# Minibinder mutations against a hydrogenase maturation protease

The target is a hydrogenase maturation protease from an Anaerolineae bacterium, possibly one domain of it.

Target sequence: MKKIILIGIGQKLRGDDAIGPEVVQAWEWQHPESAKLVQIELSQLPGLELLGLFGDADIAILVDAVQSGGEAGTVHVTGIDQVISFGAGSGSVHGFGVAETLALGQQVDPDAIPDEVIIIGVEALQMDIGHPISREVQTSIPQAISSIQEIVLQYTT

Starting binder: SKFTKEEYDELLEELDELVEEYLKDGDEEQEELIKEMKIVLKEFQKHGDPRMAKIIKKIIKYFKKQ

Backbone model:
Amino acid sequence: MKKIILIGIGQKLRGDDAIGPEVVQAWEWQHPESAKLVQIELSQLPGLELLGLFGDADIAILVDAVQSGGEAGTVHVTGIDQVISFGAGSGSVHGFGVAETLALGQQVDPDAIPDEVIIIGVEALQMDIGHPISREVQTSIPQAISSIQEIVLQYTT
Amino acid sequence: SKFTKEEYDELLEELDELVEEYLKDGDEEQEELIKEMKIVLKEFQKHGDPRMAKIIKKIIKYFKKQ
């Protein structure tokens, strides 16, 4: 059986940056049987901790806020190569992001990167300190949960 | 594998040396990356989790080869 890790990335205190952890926790609550088959992590540290969290997972599903110029609340499902390309133009508010981390990991120790890395990106509206998740981004939660469930079922059935 | 407190201290010292080197060269982006490595290394150390120390050793080795 494939080892799956699901990682919600973001800081609760930074507005829409909280969407990753929020979606992952909501998915676990809605799909407890699937959650038994998946290692779940919530990460509020700089993106570098991903390299330590992957372990021996075959598949990593990352849920993260993105600012790629799309409409707030848009849900993207992309692979590692696409994420590295998107990250080249993105501005990070906390230094080292997911795309930079994955690119570094591939350079330094490609065996530490899972065979499949799937990124569920949610377009953010506002990530300033002290803001709640915006209404636009909150409306994306059901779609983001469905995306996680679809991927988990693909590798577990 | 396990890392002793002395081994963590050695990694942190190596990271400090790299920060000093990049400060002299004015490479602010690399300096910021190394500072973030220190934060993450200390967090994994608190939980007794050696996974980040293993990766950081490889990252340090990679930077020293550049």

All structures and binding effects here are computed predictions, not measurements.

## Step 1: M to F at position 52

Q: How does an aromatic ring fare here in binder helix 3?

A: It is predicted to be advantageous and becomes the running best. Methionine only grazed the target, whereas phenylalanine rests against target L51 and G52. Its flat ring probably suits the surface that glycine leaves open. Binder R51 also gains a salt bridge to target E41, and binder F63 reaches target L104, though some helix 2 contacts fade.

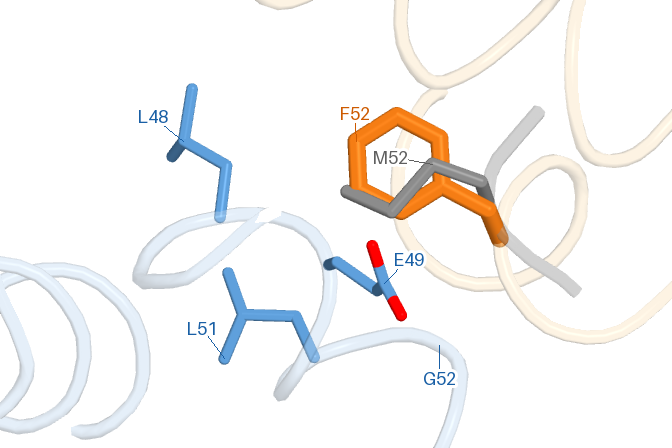
M to F at position 52 near target L48, E49, L51 and G52, with the old side chain gray, the new orange and the target blue. Throughout, dashed lines are the polar contacts of just the one model drawn; some don't hold up in repeat predictions, and the text doesn't count them.

## Step 2: M to Q at position 37

Q: What does a polar amide do in binder helix 2?

A: The mutation is expected to hurt badly. Methionine lay against target L48, and with glutamine no reliable binding arrangement emerges. An amide may be poorly suited to this greasy spot.

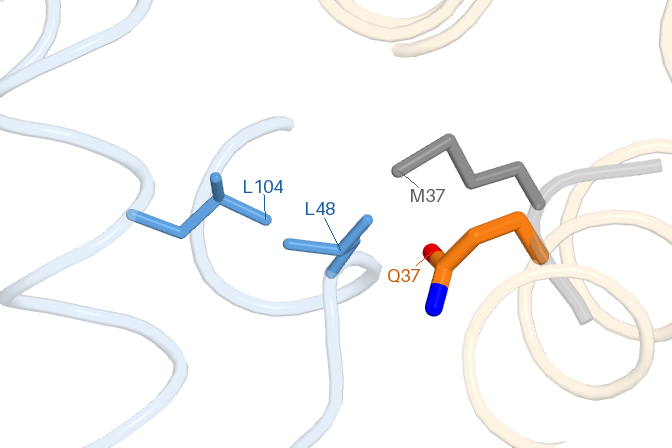
M to Q at position 37 beside target L48 and L104.

## Step 3: K to E at position 58

Q: What follows a charge reversal in binder helix 3?

A: The design underperforms sharply in silico. Lysine formed a salt bridge with target D109, while glutamate scarcely reaches target V108 and D109. Like charges probably repel.

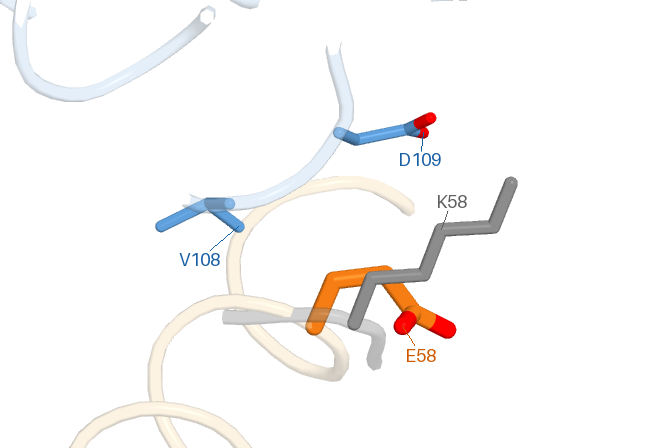
K to E at position 58 near target V108 and D109.

## Step 4: F to L at position 52

Q: How does leucine compare with the ring?

A: It is predicted to be very damaging. Leucine keeps the contact with target G52 but loses L51. Binder F44 also leaves target G52 and L53, and binder R51 loses its salt bridge. Given the methionine result, shape seems to matter beyond hydrophobicity.

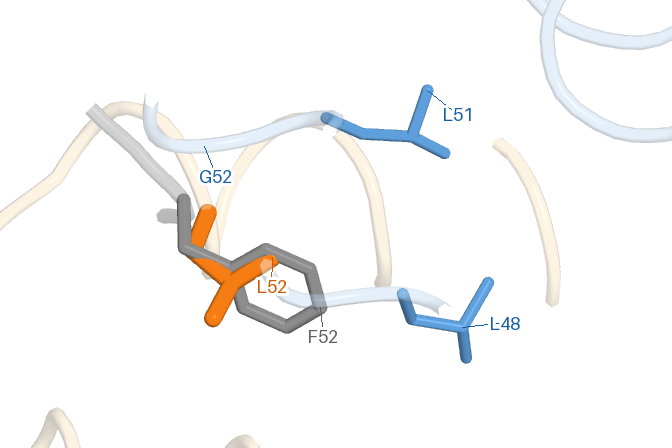
F to L at position 52 with target L48, L51 and G52.

## Step 5: R to N at position 51, I to M at position 59

Q: How does this pair in binder helix 3 fare?

A: It underperforms the running best by far in silico. Arginine paired with target E41 and hydrogen-bonded to the target L53 backbone; asparagine merely touches target G52. Binder M59 adds target L104 to isoleucine's V108 contact. The pair leaves each mutation's share unclear.

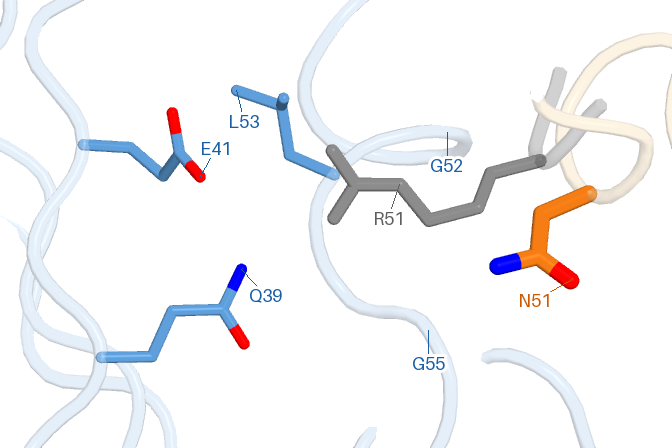
R to N at position 51 amid target E41, G52 and L53.

## Step 6: R to T at position 51

Q: What happens when only this arginine changes?

A: Threonine is expected to hurt greatly. It too contacts only target G52, giving up the salt bridge and backbone hydrogen bond. This isolated mutation suggests that arginine's reach and charge matter.

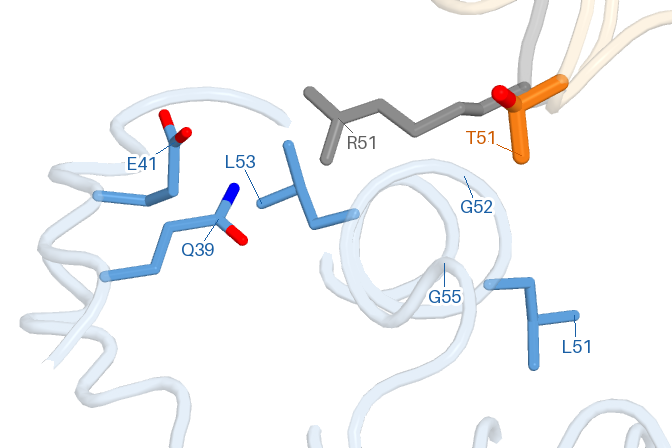
R to T at position 51 near target E41, G52 and L53.

## Step 7: V to Y at position 40

Q: What does a larger side chain do here in binder helix 2?

A: The predicted damage is severe. Valine sat against target E49, whereas tyrosine meets target L45 and L48. Binder F44 loses target G52 and L53, and binder R51 loses its backbone hydrogen bond, so the bulk may displace neighbouring contacts.

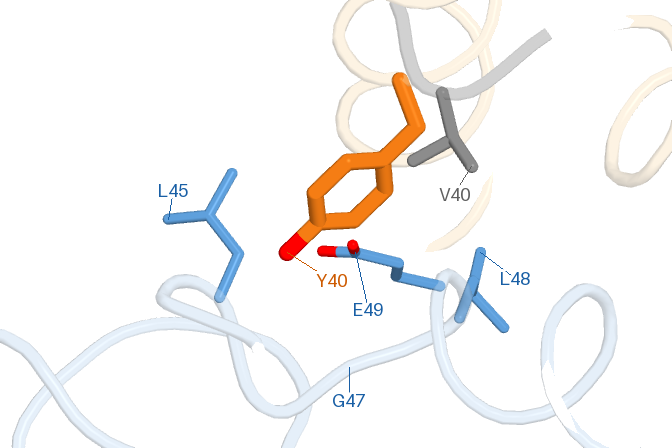
V to Y at position 40 with target L45, L48 and E49.

## Step 8: M to A at position 37, Y to Q at position 62

Q: What comes of shrinking a residue in each of binder helices 2 and 3?

A: The combination underperforms in silico. Alanine only brushes target L48, which methionine lay against. Glutamine still touches target Q107 and V108 but lacks tyrosine's hydrogen bond to Q107. Either loss could contribute.

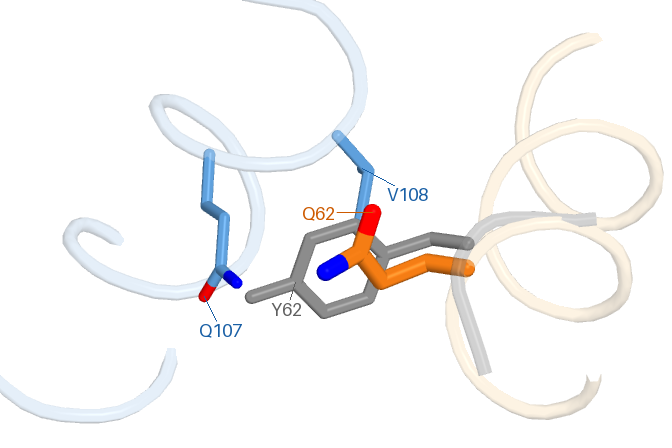
Y to Q at position 62 beside target Q107 and V108.

## Step 9: I to V at position 55, K to W at position 58

Q: How do a smaller and a larger residue fare together in binder helix 3?

A: They are predicted to be highly damaging, and the binder's placement becomes uncertain. Isoleucine had contacted target L51, and lysine had paired with target D109. Tryptophan cannot supply that charge, but valine's effect is not isolated.

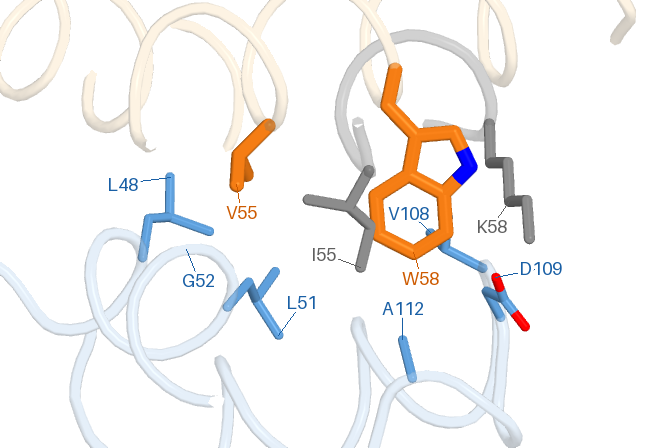
I to V at position 55 and K to W at position 58 near target L51, V108 and D109.

## Step 10: K to Y at position 58, Y to W at position 62

Q: What do these aromatic substitutions in binder helix 3 do?

A: They are expected to hurt severely, and no dependable complex is modelled. The mutations remove the lysine that paired with target D109 and the hydroxyl-bearing ring that bonded to target Q107. Their effects cannot be separated.

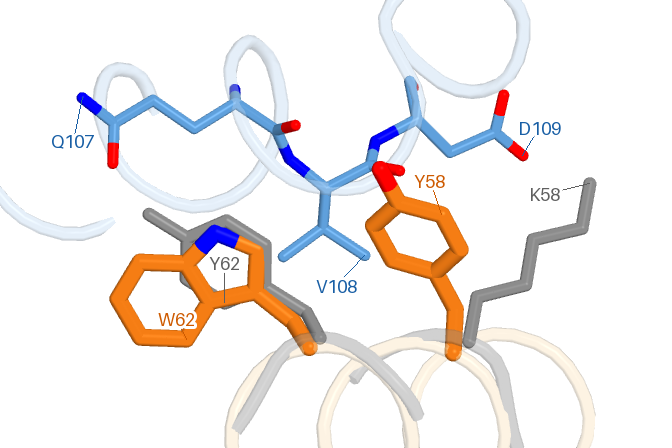
K to Y at position 58 and Y to W at position 62, overlaid on the earlier design's pose, with target Q107, V108 and D109.

## Step 11: K to V at position 58

Q: How does a small hydrophobic residue fare here alone?

A: It underperforms heavily in silico, with no convincing placement on the target. Every replacement tried here removes the positive charge, pointing to the salt bridge with target D109 as an anchor.

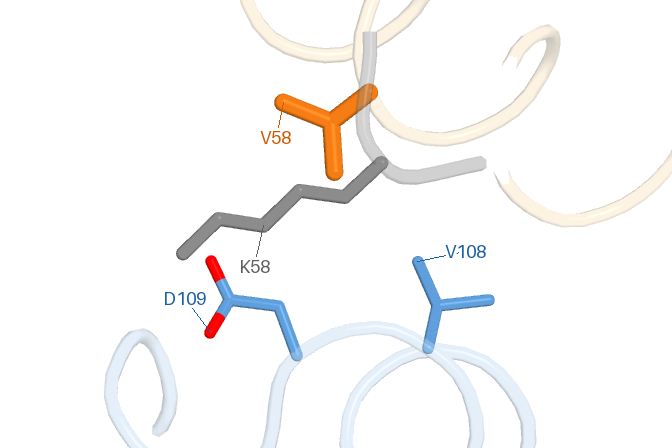
K to V at position 58 beside target V108 and D109.

## Step 12: R to N at position 51, Y to V at position 62

Q: What results from shortening these binder helix 3 residues?

A: A large loss in binding is predicted. Asparagine hydrogen-bonds to the target G52 backbone but loses arginine's links to target E41 and L53. Valine keeps target V108 and loses Q107. The new bond apparently cannot compensate.

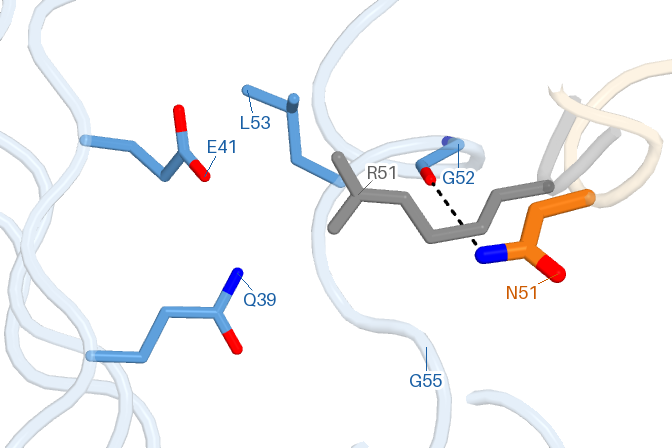
R to N at position 51 near target E41, G52 and L53.

## Step 13: V to Y at position 40, E to P at position 43

Q: How does tyrosine combine with proline in binder helix 2?

A: The pair is predicted to be very damaging, leaving no trustworthy bound structure. Valine had touched target E49, while glutamate had no consistent partner. Tyrosine alone already fared poorly, and proline may additionally distort the helix.

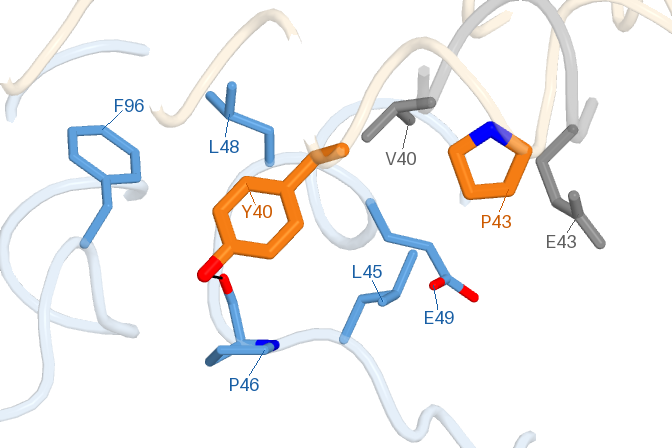
V to Y at position 40 and E to P at position 43 near target L45, L48 and E49.

## Step 14: V to A at position 40

Q: What about a smaller residue here?

A: Alanine is expected to hurt considerably. It touches target E49 just as valine did, so the contacts do not explain the drop. Together with tyrosine, it suggests a narrow size preference.

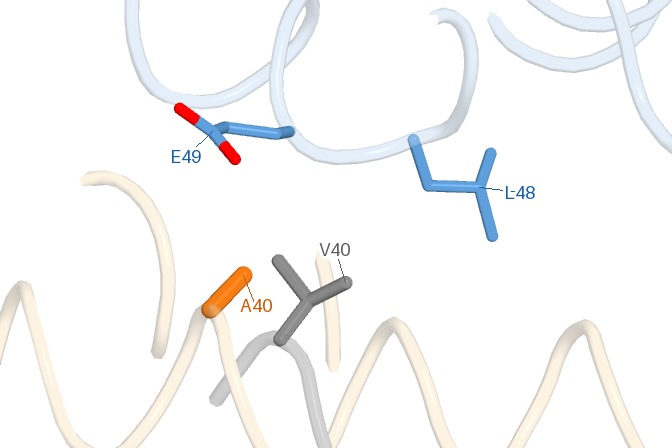
V to A at position 40 beside target L48 and E49.

## Step 15: Y to K at position 62, F to Y at position 63

Q: How do these adjacent mutations in binder helix 3 fare?

A: They underperform in silico. Lysine preserves tyrosine's contacts with target Q107 and V108, including the hydrogen bond, and adds L104. Binder Y63, however, only skims target L104, where phenylalanine sat firmly. Either the lost ring at 62 or the added hydroxyl at 63 could be responsible.

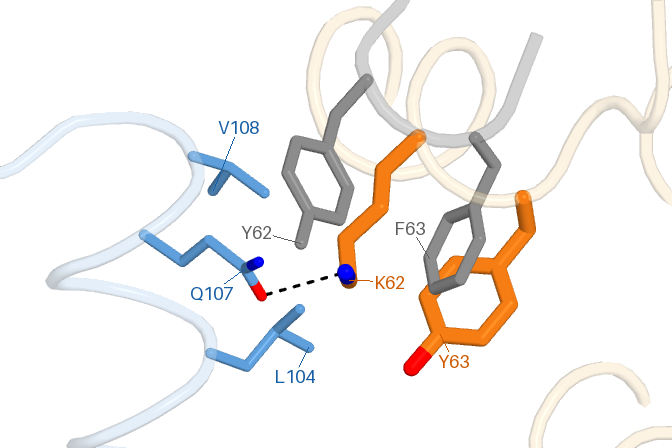
Y to K at position 62 and F to Y at position 63 with target L104, Q107 and V108.

## Step 16: E to K at position 36, I to M at position 59

Q: What does a charge reversal in binder helix 2 do alongside methionine in helix 3?

A: The pair is expected to help and becomes the running best. Methionine keeps isoleucine's contact with target V108 and also reaches L51. Lysine only grazes target L48, which glutamate lay against, and binder M37 loses L48 too. Better hydrophobic filling or altered charge could explain the gain; neither is isolated.

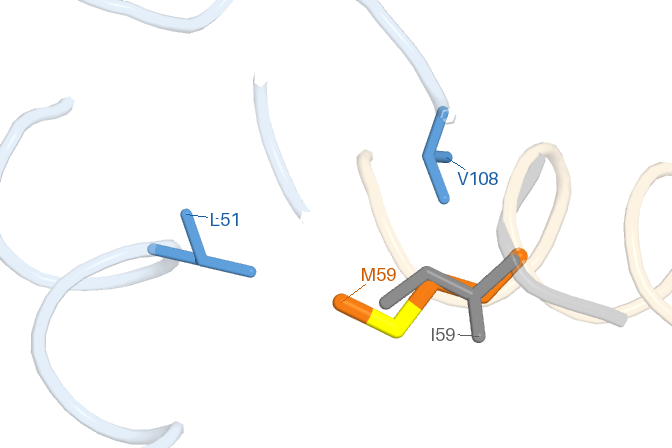
I to M at position 59 with target L51 and V108.

## Step 17: K to E at position 36, D to N at position 49

Q: What follows restoring glutamate while neutralizing a binder loop residue?

A: The design falls far below the running best in silico. Glutamate settles against target P46, L48 and F96. Asparagine bonds to the target G52 backbone, where aspartate had no steady contact. Yet binder R51 loses its salt bridge and backbone hydrogen bond, which may outweigh those gains. Neither mutation can be singled out.

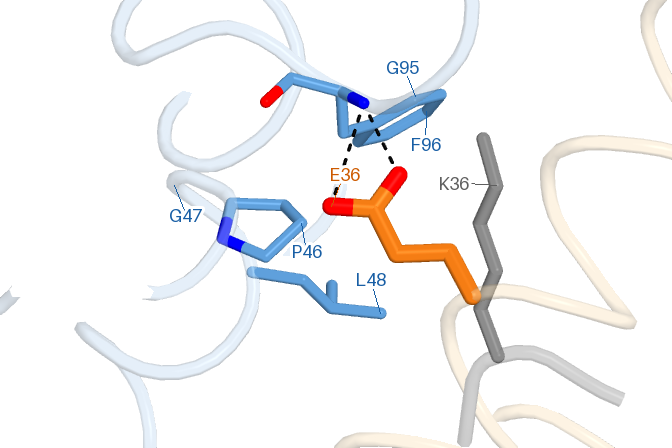
K to E at position 36 near target P46, L48 and F96.

## The resulting design

The best design comes from step 16 and outperforms the start in silico, with a confidently modelled interface. It carries E to K at position 36, M to F at position 52 and I to M at position 59.

Final binder: SKFTKEEYDELLEELDELVEEYLKDGDEEQEELIKKMKIVLKEFQKHGDPRFAKIIKKMIKYFKKQ

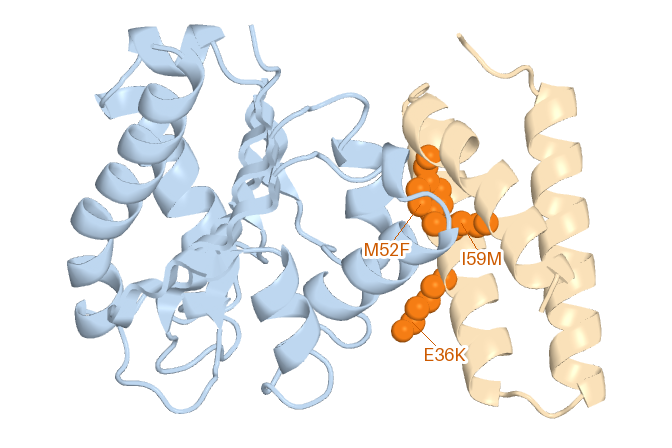
The final complex, with the target pale blue, the binder pale orange and side chains differing from the start as orange spheres.

## What this target wants

The predictions favor a hydrophobic interface with positively charged anchors: binder R51 for target E41 and the L53 backbone, and binder K58 for target D109. Between them, they favor an aromatic binder F52 over target L51 and G52, with a medium-sized binder V40 against target E49.

Binder L33, F44, I55 and F63 supply further modelled packing but were never varied alone. Binder Y62, which bonds to target Q107, and the pair K36 and M59 are supported only by combined mutations.

The predictions disfavor removing either anchor's charge, leucine at binder position 52, glutamine at 37, and tyrosine or alanine at 40. New contacts gained while an anchor was lost never improved predicted binding.